Target, a putative peptidoglycan binding domain-containing protein from Eubacteriales: MVCRRRILRIGNWGDDVAILQNTLASLDYYTGPIDGIFGPLTRQAVMRLQADNGLVPDGIVGPLTYNVIDQLVP

Starting antibody Fv: VH: QVQLVQSGAEVKKPGASVKVSCKAFGYTFTDYFIHWVRQAPGQGLEWVGWIYLEIGNTNYAQKFQGRVTMTRDTSISTAYMELSRLRSDDTAVYYCARAETGLNSPDIWGQGTMVTVSS VL: DIQMTQSPSSVSASVGDRVTIACRASESVDKQLNWYQQRPGKAPQLLIYAASKLQSGVPSRFSGSGSGTDFTLTINSLQPEDFATYYCQQEFDDEDTFGGGTKLEIK

Here is the predicted structure of the unmutated complex.
Amino acid sequence: MVCRRRILRIGNWGDDVAILQNTLASLDYYTGPIDGIFGPLTRQAVMRLQADNGLVPDGIVGPLTYNVIDQLVP
Amino acid sequence: QVQLVQSGAEVKKPGASVKVSCKAFGYTFTDYFIHWVRQAPGQGLEWVGWIYLEIGNTNYAQKFQGRVTMTRDTSISTAYMELSRLRSDDTAVYYCARAETGLNSPDIWGQGTMVTVSS
Amino acid sequence: DIQMTQSPSSVSASVGDRVTIACRASESVDKQLNWYQQRPGKAPQLLIYAASKLQSGVPSRFSGSGSGTDFTLTINSLQPEDFATYYCQQEFDDEDTFGGGTKLEIK
Repeated sequence: MVCRRRILRIGNWGDDVAILQNTLASLDYYTGPIDGIFGPLTRQAVMRLQADNGLVPDGIVGPLTYNVIDQLVP
Repeated sequence: QVQLVQSGAEVKKPGASVKVSCKAFGYTFTDYFIHWVRQAPGQGLEWVGWIYLEIGNTNYAQKFQGRVTMTRDTSISTAYMELSRLRSDDTAVYYCARAETGLNSPDIWGQGTMVTVSS
Repeated sequence: DIQMTQSPSSVSASVGDRVTIACRASESVDKQLNWYQQRPGKAPQLLIYAASKLQSGVPSRFSGSGSGTDFTLTINSLQPEDFATYYCQQEFDDEDTFGGGTKLEIK
């Protein structure tokens, strides 16, 4: 069963945010705590990943950003 | 003491705009979100949106996209909500509420601002 | 958008009673569910966040439970100050949707 991933942005929290933080850390974008809280440091990391991959660096993890992440991490 | 104080009641005609202010006391203003929530007379709560005060980025309920603007002035610890093209069904009490960056759950609420839209 | 349905819309109870209020989401909101109390003429006040965590200063007779789509607020041993309207709110998606409210009245 394939579950849709919610759009993540500042103010979200939960296990999916913790997974995102781990992924961003493994890609050398995130150096903050893996606390499952989408704060300013997580937003900054997302913006840097987006900019590096030709996306609008809005700090919002939507379908385009998820697609980039999936391609960078098998 | 930690509190949010809102501007006074407004009476507006249809088609006008209203700008409600929300001034924070007793805490570091920029470490928080400000949510705006409205309540029509005799009705339930309706979320309008939030602003993240450090950066000024916003998230609006789809119903209000294109009619609402949320801003802040960090020098006076004040958040604003402006609603344009008012209609009679925008008549409500408008609350501001703060939320921590972490869980983003509104914990401290302003007293509310009654906005009445009538011809 | 995620719809939040509260039941019942109103309930009458006596001081000392145990009351349970339900909130159902149209899709999973995980544990991203808040409960608020609103007394007549007053602003809402946060009671429960993250489905089950008590806000500072809230009496222990209030408790919340659930995850996913089904949530409950329980008030054990009702006090006179507990007669109010209660709202749930989800914060999982980009719409922080409230339930329709449950009015708790004294019998």

The site is mostly loop, comprising target Arg6, Ile7, Arg9 to Trp13, Ile37 to Gly39 and Ile60, with Pro40 and Arg43 in a helical segment. Numbering is sequential along each chain. Antibody residues are marked heavy-chain or light-chain, and all others belong to the target. The binding outcomes come from assessing interfaces in predicted structures, so both structures and outcomes are computed, not measured.

Each design is made from and compared with the baseline, the best sequence so far. Initially this is the starting Fv, which cannot be placed reliably on the target.

Design 1, light-chain p.Gln32Tyr + p.Phe92Tyr, is a poorer predicted binder. It replaces an amide in CDR-L1 with a bulky ring and adds a hydroxyl in CDR-L3. Neither version has a dependable pose to explain the difference.

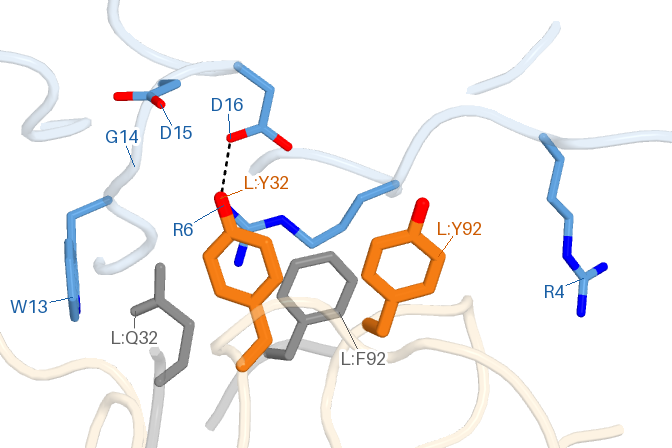
Light-chain p.Gln32Tyr + p.Phe92Tyr near target Arg6 and Trp13, with old side chains gray, new ones orange and target residues blue. In every panel, a dashed line is a polar contact in that particular model; some don't hold up in repeat predictions, and the text doesn't count them.

Design 2, heavy-chain p.Ile55Met + light-chain p.Asp94Ala, is computed to be unfavorable. A branched CDR-H2 side chain becomes flexible and CDR-L3 loses a negative charge. Losing an acid might matter at an arginine-rich site, but the placement is too uncertain to tell.

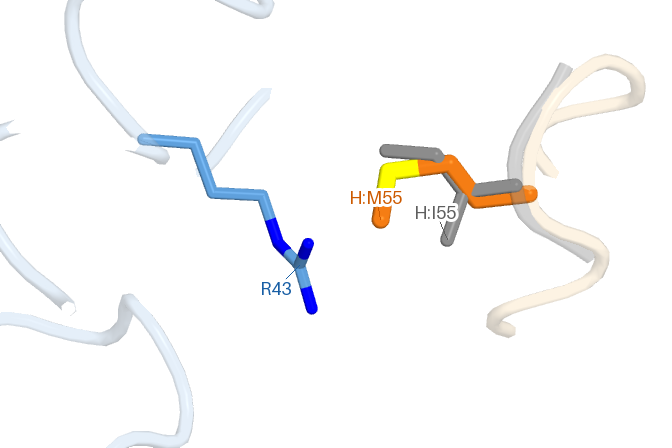
Heavy-chain p.Ile55Met with target Arg43.

Design 3, heavy-chain p.Phe33Arg, is expected to reduce affinity. An aromatic ring in CDR-H1 gives way to a positive charge, plausibly a poor match for the site's own arginines, though no reliable contacts confirm this.

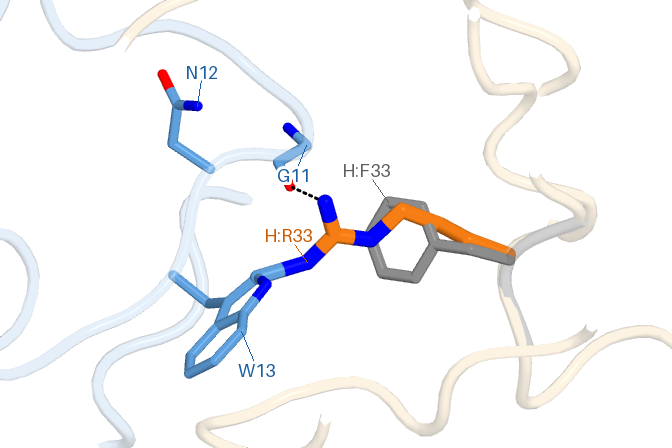
Heavy-chain p.Phe33Arg with target Gly11, Asn12 and Trp13, the old binder overlaid on the new pose.

Design 4, heavy-chain p.Asn57Phe, leaves predicted binding about the same. The new CDR-H2 ring rests against Ile10, but this hydrophobic pairing brings no clear advantage and is not kept.

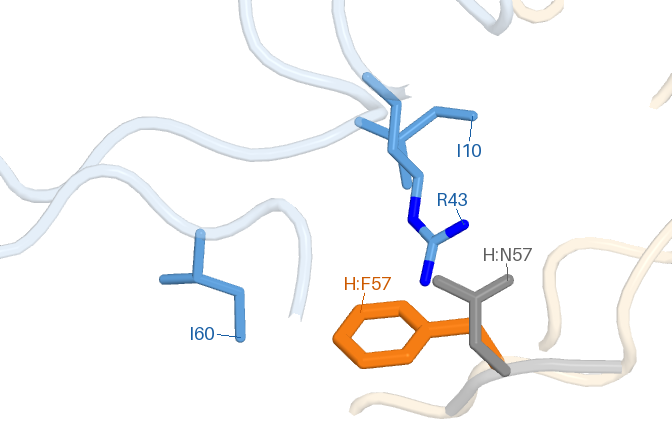
Heavy-chain p.Asn57Phe with target Ile10, Arg43 and Ile60.

Design 5, heavy-chain p.Phe33Tyr + p.Asn104Thr, is predicted to bind more weakly. The CDR-H1 ring gains a hydroxyl, and a CDR-H3 amide becomes a branched alcohol. The pose remains unsettled, leaving the cause open.

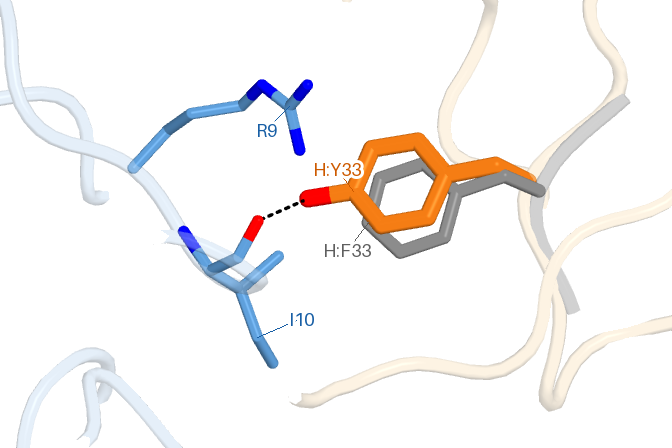
Heavy-chain p.Phe33Tyr with target Arg9 and Ile10, the old binder overlaid on the new pose.

Design 6, heavy-chain p.Asn104Gln, is computed to be unfavorable. The amide moves one methylene farther from the backbone, and there are no trustworthy contacts to show why that costs anything.

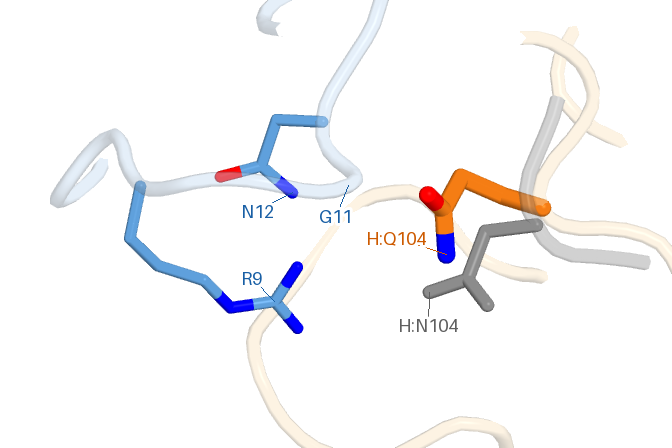
Heavy-chain p.Asn104Gln with target Arg9, Gly11 and Asn12.

Design 7, heavy-chain p.Gly102Lys + light-chain p.Phe92Tyr, is a poorer predicted binder. CDR-H3 trades a flexible glycine for a long cationic side chain, and the CDR-L3 ring becomes more polar. The uncertain pose offers no explanation, and the starting Fv remains the baseline.

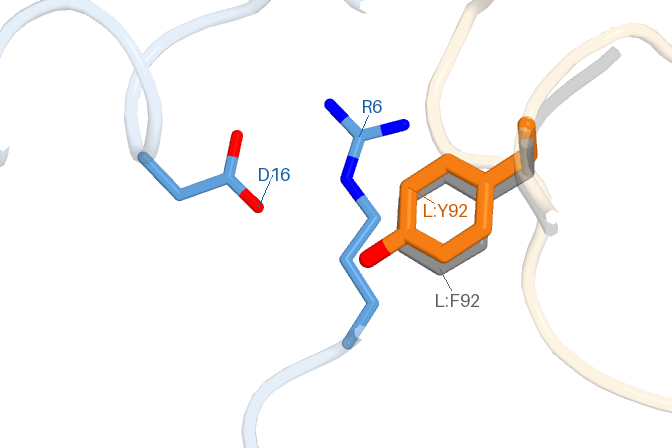
Light-chain p.Phe92Tyr with target Arg6 and Asp16.

Design 8, heavy-chain p.Leu103Phe + light-chain p.Gln32His, is expected to enhance affinity. The Fv now has a defined pose in which both new rings lie against Trp13. Heavy-chain Phe103 also hydrogen-bonds to it through its own backbone, while light-chain His32 hydrogen-bonds to the tryptophan's backbone and side chain. Flat rings probably suit the broad indole, although the two contributions cannot be separated here. Both substitutions enter the baseline.

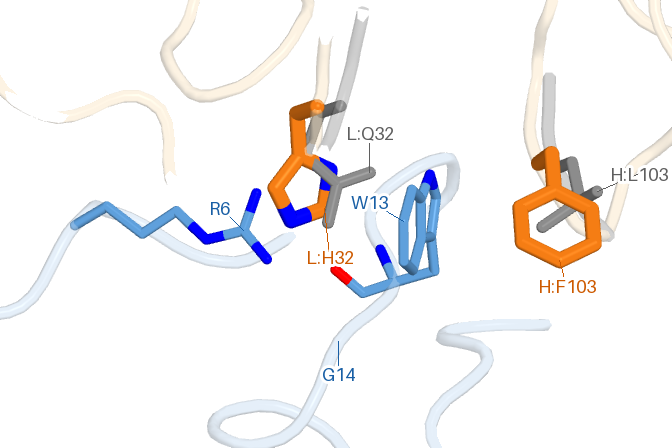
Heavy-chain p.Leu103Phe + light-chain p.Gln32His with target Arg6, Trp13 and Gly14.

Design 9, heavy-chain p.Asn57Glu, is predicted to bind more tightly. The asparagine only grazes Ile10 and Arg43, whereas the glutamate lies along Ile10 and forms salt bridges with Arg9 and Arg43. Arg9 changes partners, giving up its salt bridge to light-chain Asp94 and gaining a hydrogen bond to the heavy-chain Thr58 backbone and contact with heavy-chain Asn59. Phenylalanine also reaches Ile10 in design 4, without benefit on that earlier baseline, so charge pairing is the likely source of the gain. The glutamate is carried forward.

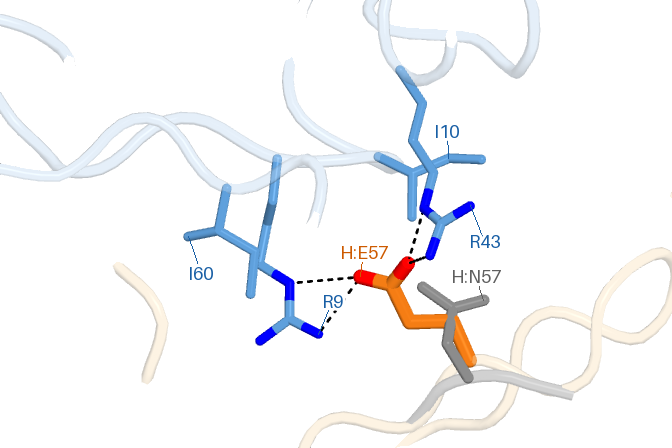
Heavy-chain p.Asn57Glu with target Arg9, Ile10 and Arg43.

Design 10, heavy-chain p.Asn104Gln + light-chain p.Lys31Ala, is expected to reduce affinity. Either heavy-chain amide sits against Gly11, and either light-chain residue only brushes Trp13, so the contacts do not explain the loss. It does agree with design 6, which has the glutamine alone.

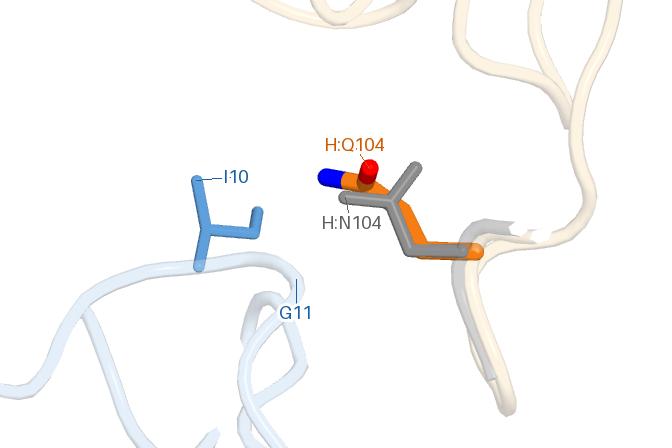
Heavy-chain p.Asn104Gln with target Ile10 and Gly11.

Design 11, heavy-chain p.Thr101Leu, is computed to be favorable. Threonine makes only glancing contact with Ile37, while leucine settles onto Gly39. Glycine leaves its backbone exposed, and a longer nonpolar side chain probably covers that surface better. The leucine joins the baseline.

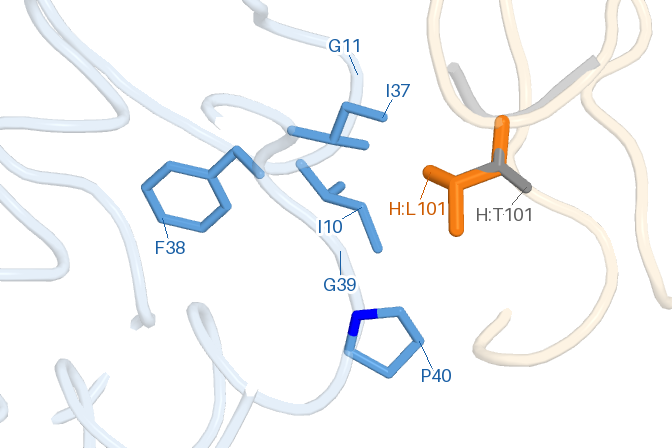
Heavy-chain p.Thr101Leu with target Ile37, Gly39 and Pro40.

Design 12, heavy-chain p.Ile55Gly + light-chain p.His32Gln, is predicted to bind more weakly. Glutamine preserves the histidine's hydrogen bonds and packing with Trp13, but glycine cannot replace the isoleucine against Arg43. Heavy-chain Glu57 now leans on Arg43 and loses its Arg9 salt bridge, heavy-chain Tyr52 leaves Pro40, and heavy-chain Asn104 leaves Gly11. This suggests that the isoleucine supports the surrounding interface, though neither substitution is tested alone.

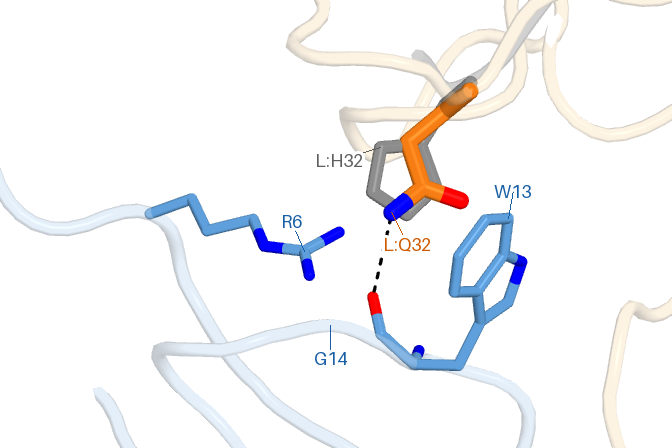
Light-chain p.His32Gln with target Arg6, Trp13 and Gly14.

Design 13, light-chain p.Phe92Tyr, is computed to be about neutral. Both residues lie against Arg6 and hydrogen-bond to it through their backbone, so the hydroxyl appears to add nothing. The baseline keeps phenylalanine.

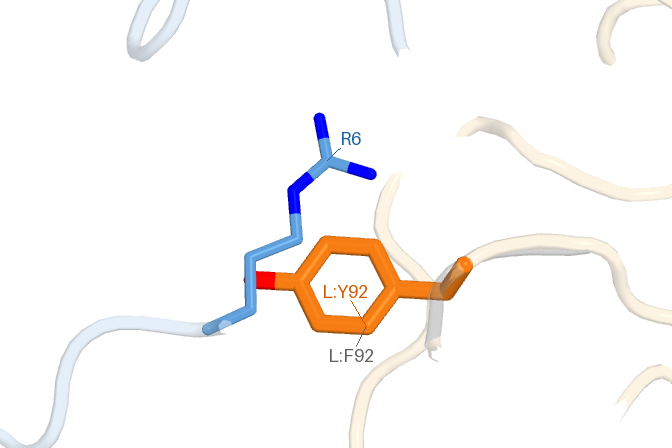
Light-chain p.Phe92Tyr with target Arg6.

Design 14, heavy-chain p.Gly102Lys + light-chain p.Phe92Tyr, leaves expected affinity essentially unchanged. Where glycine skims Gly11, Trp13 and Ile37, lysine rests on Ile37, and heavy-chain Leu101 gains contact with Ile10. The Arg6 contacts persist. The same pair is unfavorable in design 7, so its effect seems to depend on the surrounding sequence. It is not adopted.

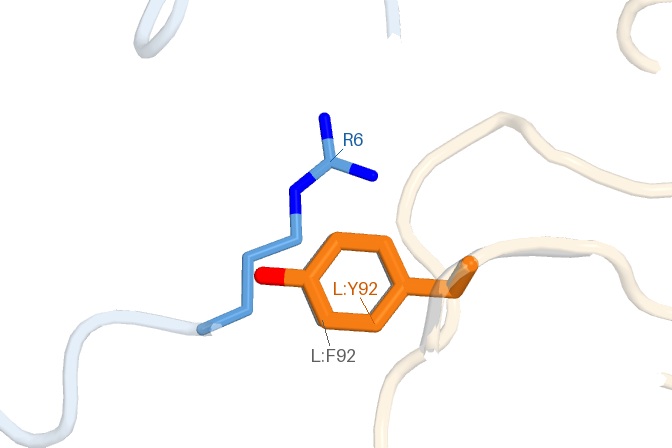
Light-chain p.Phe92Tyr beside target Arg6.

Design 15, heavy-chain p.Thr58Gln + p.Leu101Phe, is a far poorer predicted binder. The glutamine keeps the backbone hydrogen bond to Arg9. The phenylalanine extends the leucine's Gly39 contact to Ile37 and Pro40, but heavy-chain Asn104 loses contact with Gly11. The ring may be too bulky for CDR-H3 to sit as before, although the glutamine could share the blame.

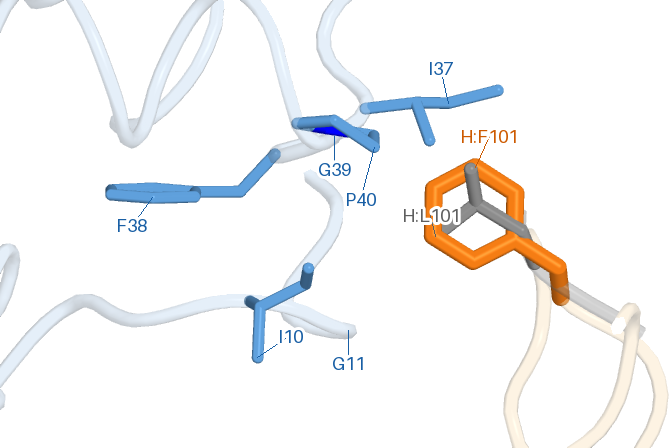
Heavy-chain p.Leu101Phe with target Gly11, Ile37, Gly39 and Pro40.

The best overall is design 11, which carries heavy-chain p.Asn57Glu + p.Thr101Leu + p.Leu103Phe and light-chain p.Gln32His. It has a confidently modelled interface and is a far better predicted binder than the starting Fv.

Its sequence: VH: QVQLVQSGAEVKKPGASVKVSCKAFGYTFTDYFIHWVRQAPGQGLEWVGWIYLEIGETNYAQKFQGRVTMTRDTSISTAYMELSRLRSDDTAVYYCARAELGFNSPDIWGQGTMVTVSS VL: DIQMTQSPSSVSASVGDRVTIACRASESVDKHLNWYQQRPGKAPQLLIYAASKLQSGVPSRFSGSGSGTDFTLTINSLQPEDFATYYCQQEFDDEDTFGGGTKLEIK

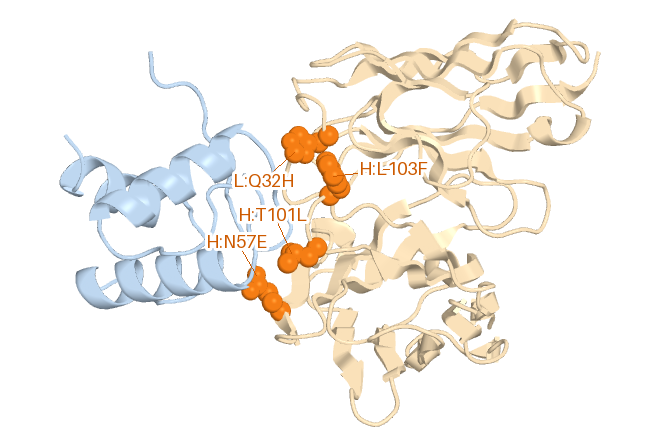
The whole final complex, with the target pale blue, the binder pale orange and side chains that differ from the start as orange spheres.

Against this target, the predictions favor rings around Trp13, supplied together by heavy-chain Phe103 and the hydrogen-bonding light-chain His32, with light-chain Ala50 alongside. They also favor an acid at heavy-chain 57 that spans Arg9 and Arg43, and a medium-sized aliphatic side chain at heavy-chain 101 over Gly39. Heavy-chain Phe33, Trp50 and Tyr52 give Ile10 aromatic cover, heavy-chain Ile55 lies against Arg43, and heavy-chain Asn104 covers Gly11. In this interface, either phenylalanine or tyrosine at light-chain 92 serves against Arg6.

The predictions disfavor arginine at heavy-chain 33 and the longer amide at heavy-chain 104. On the evidence of paired substitutions only, they also argue against glycine at heavy-chain 55 and phenylalanine at heavy-chain 101, where touching more of the target does not bring tighter predicted binding.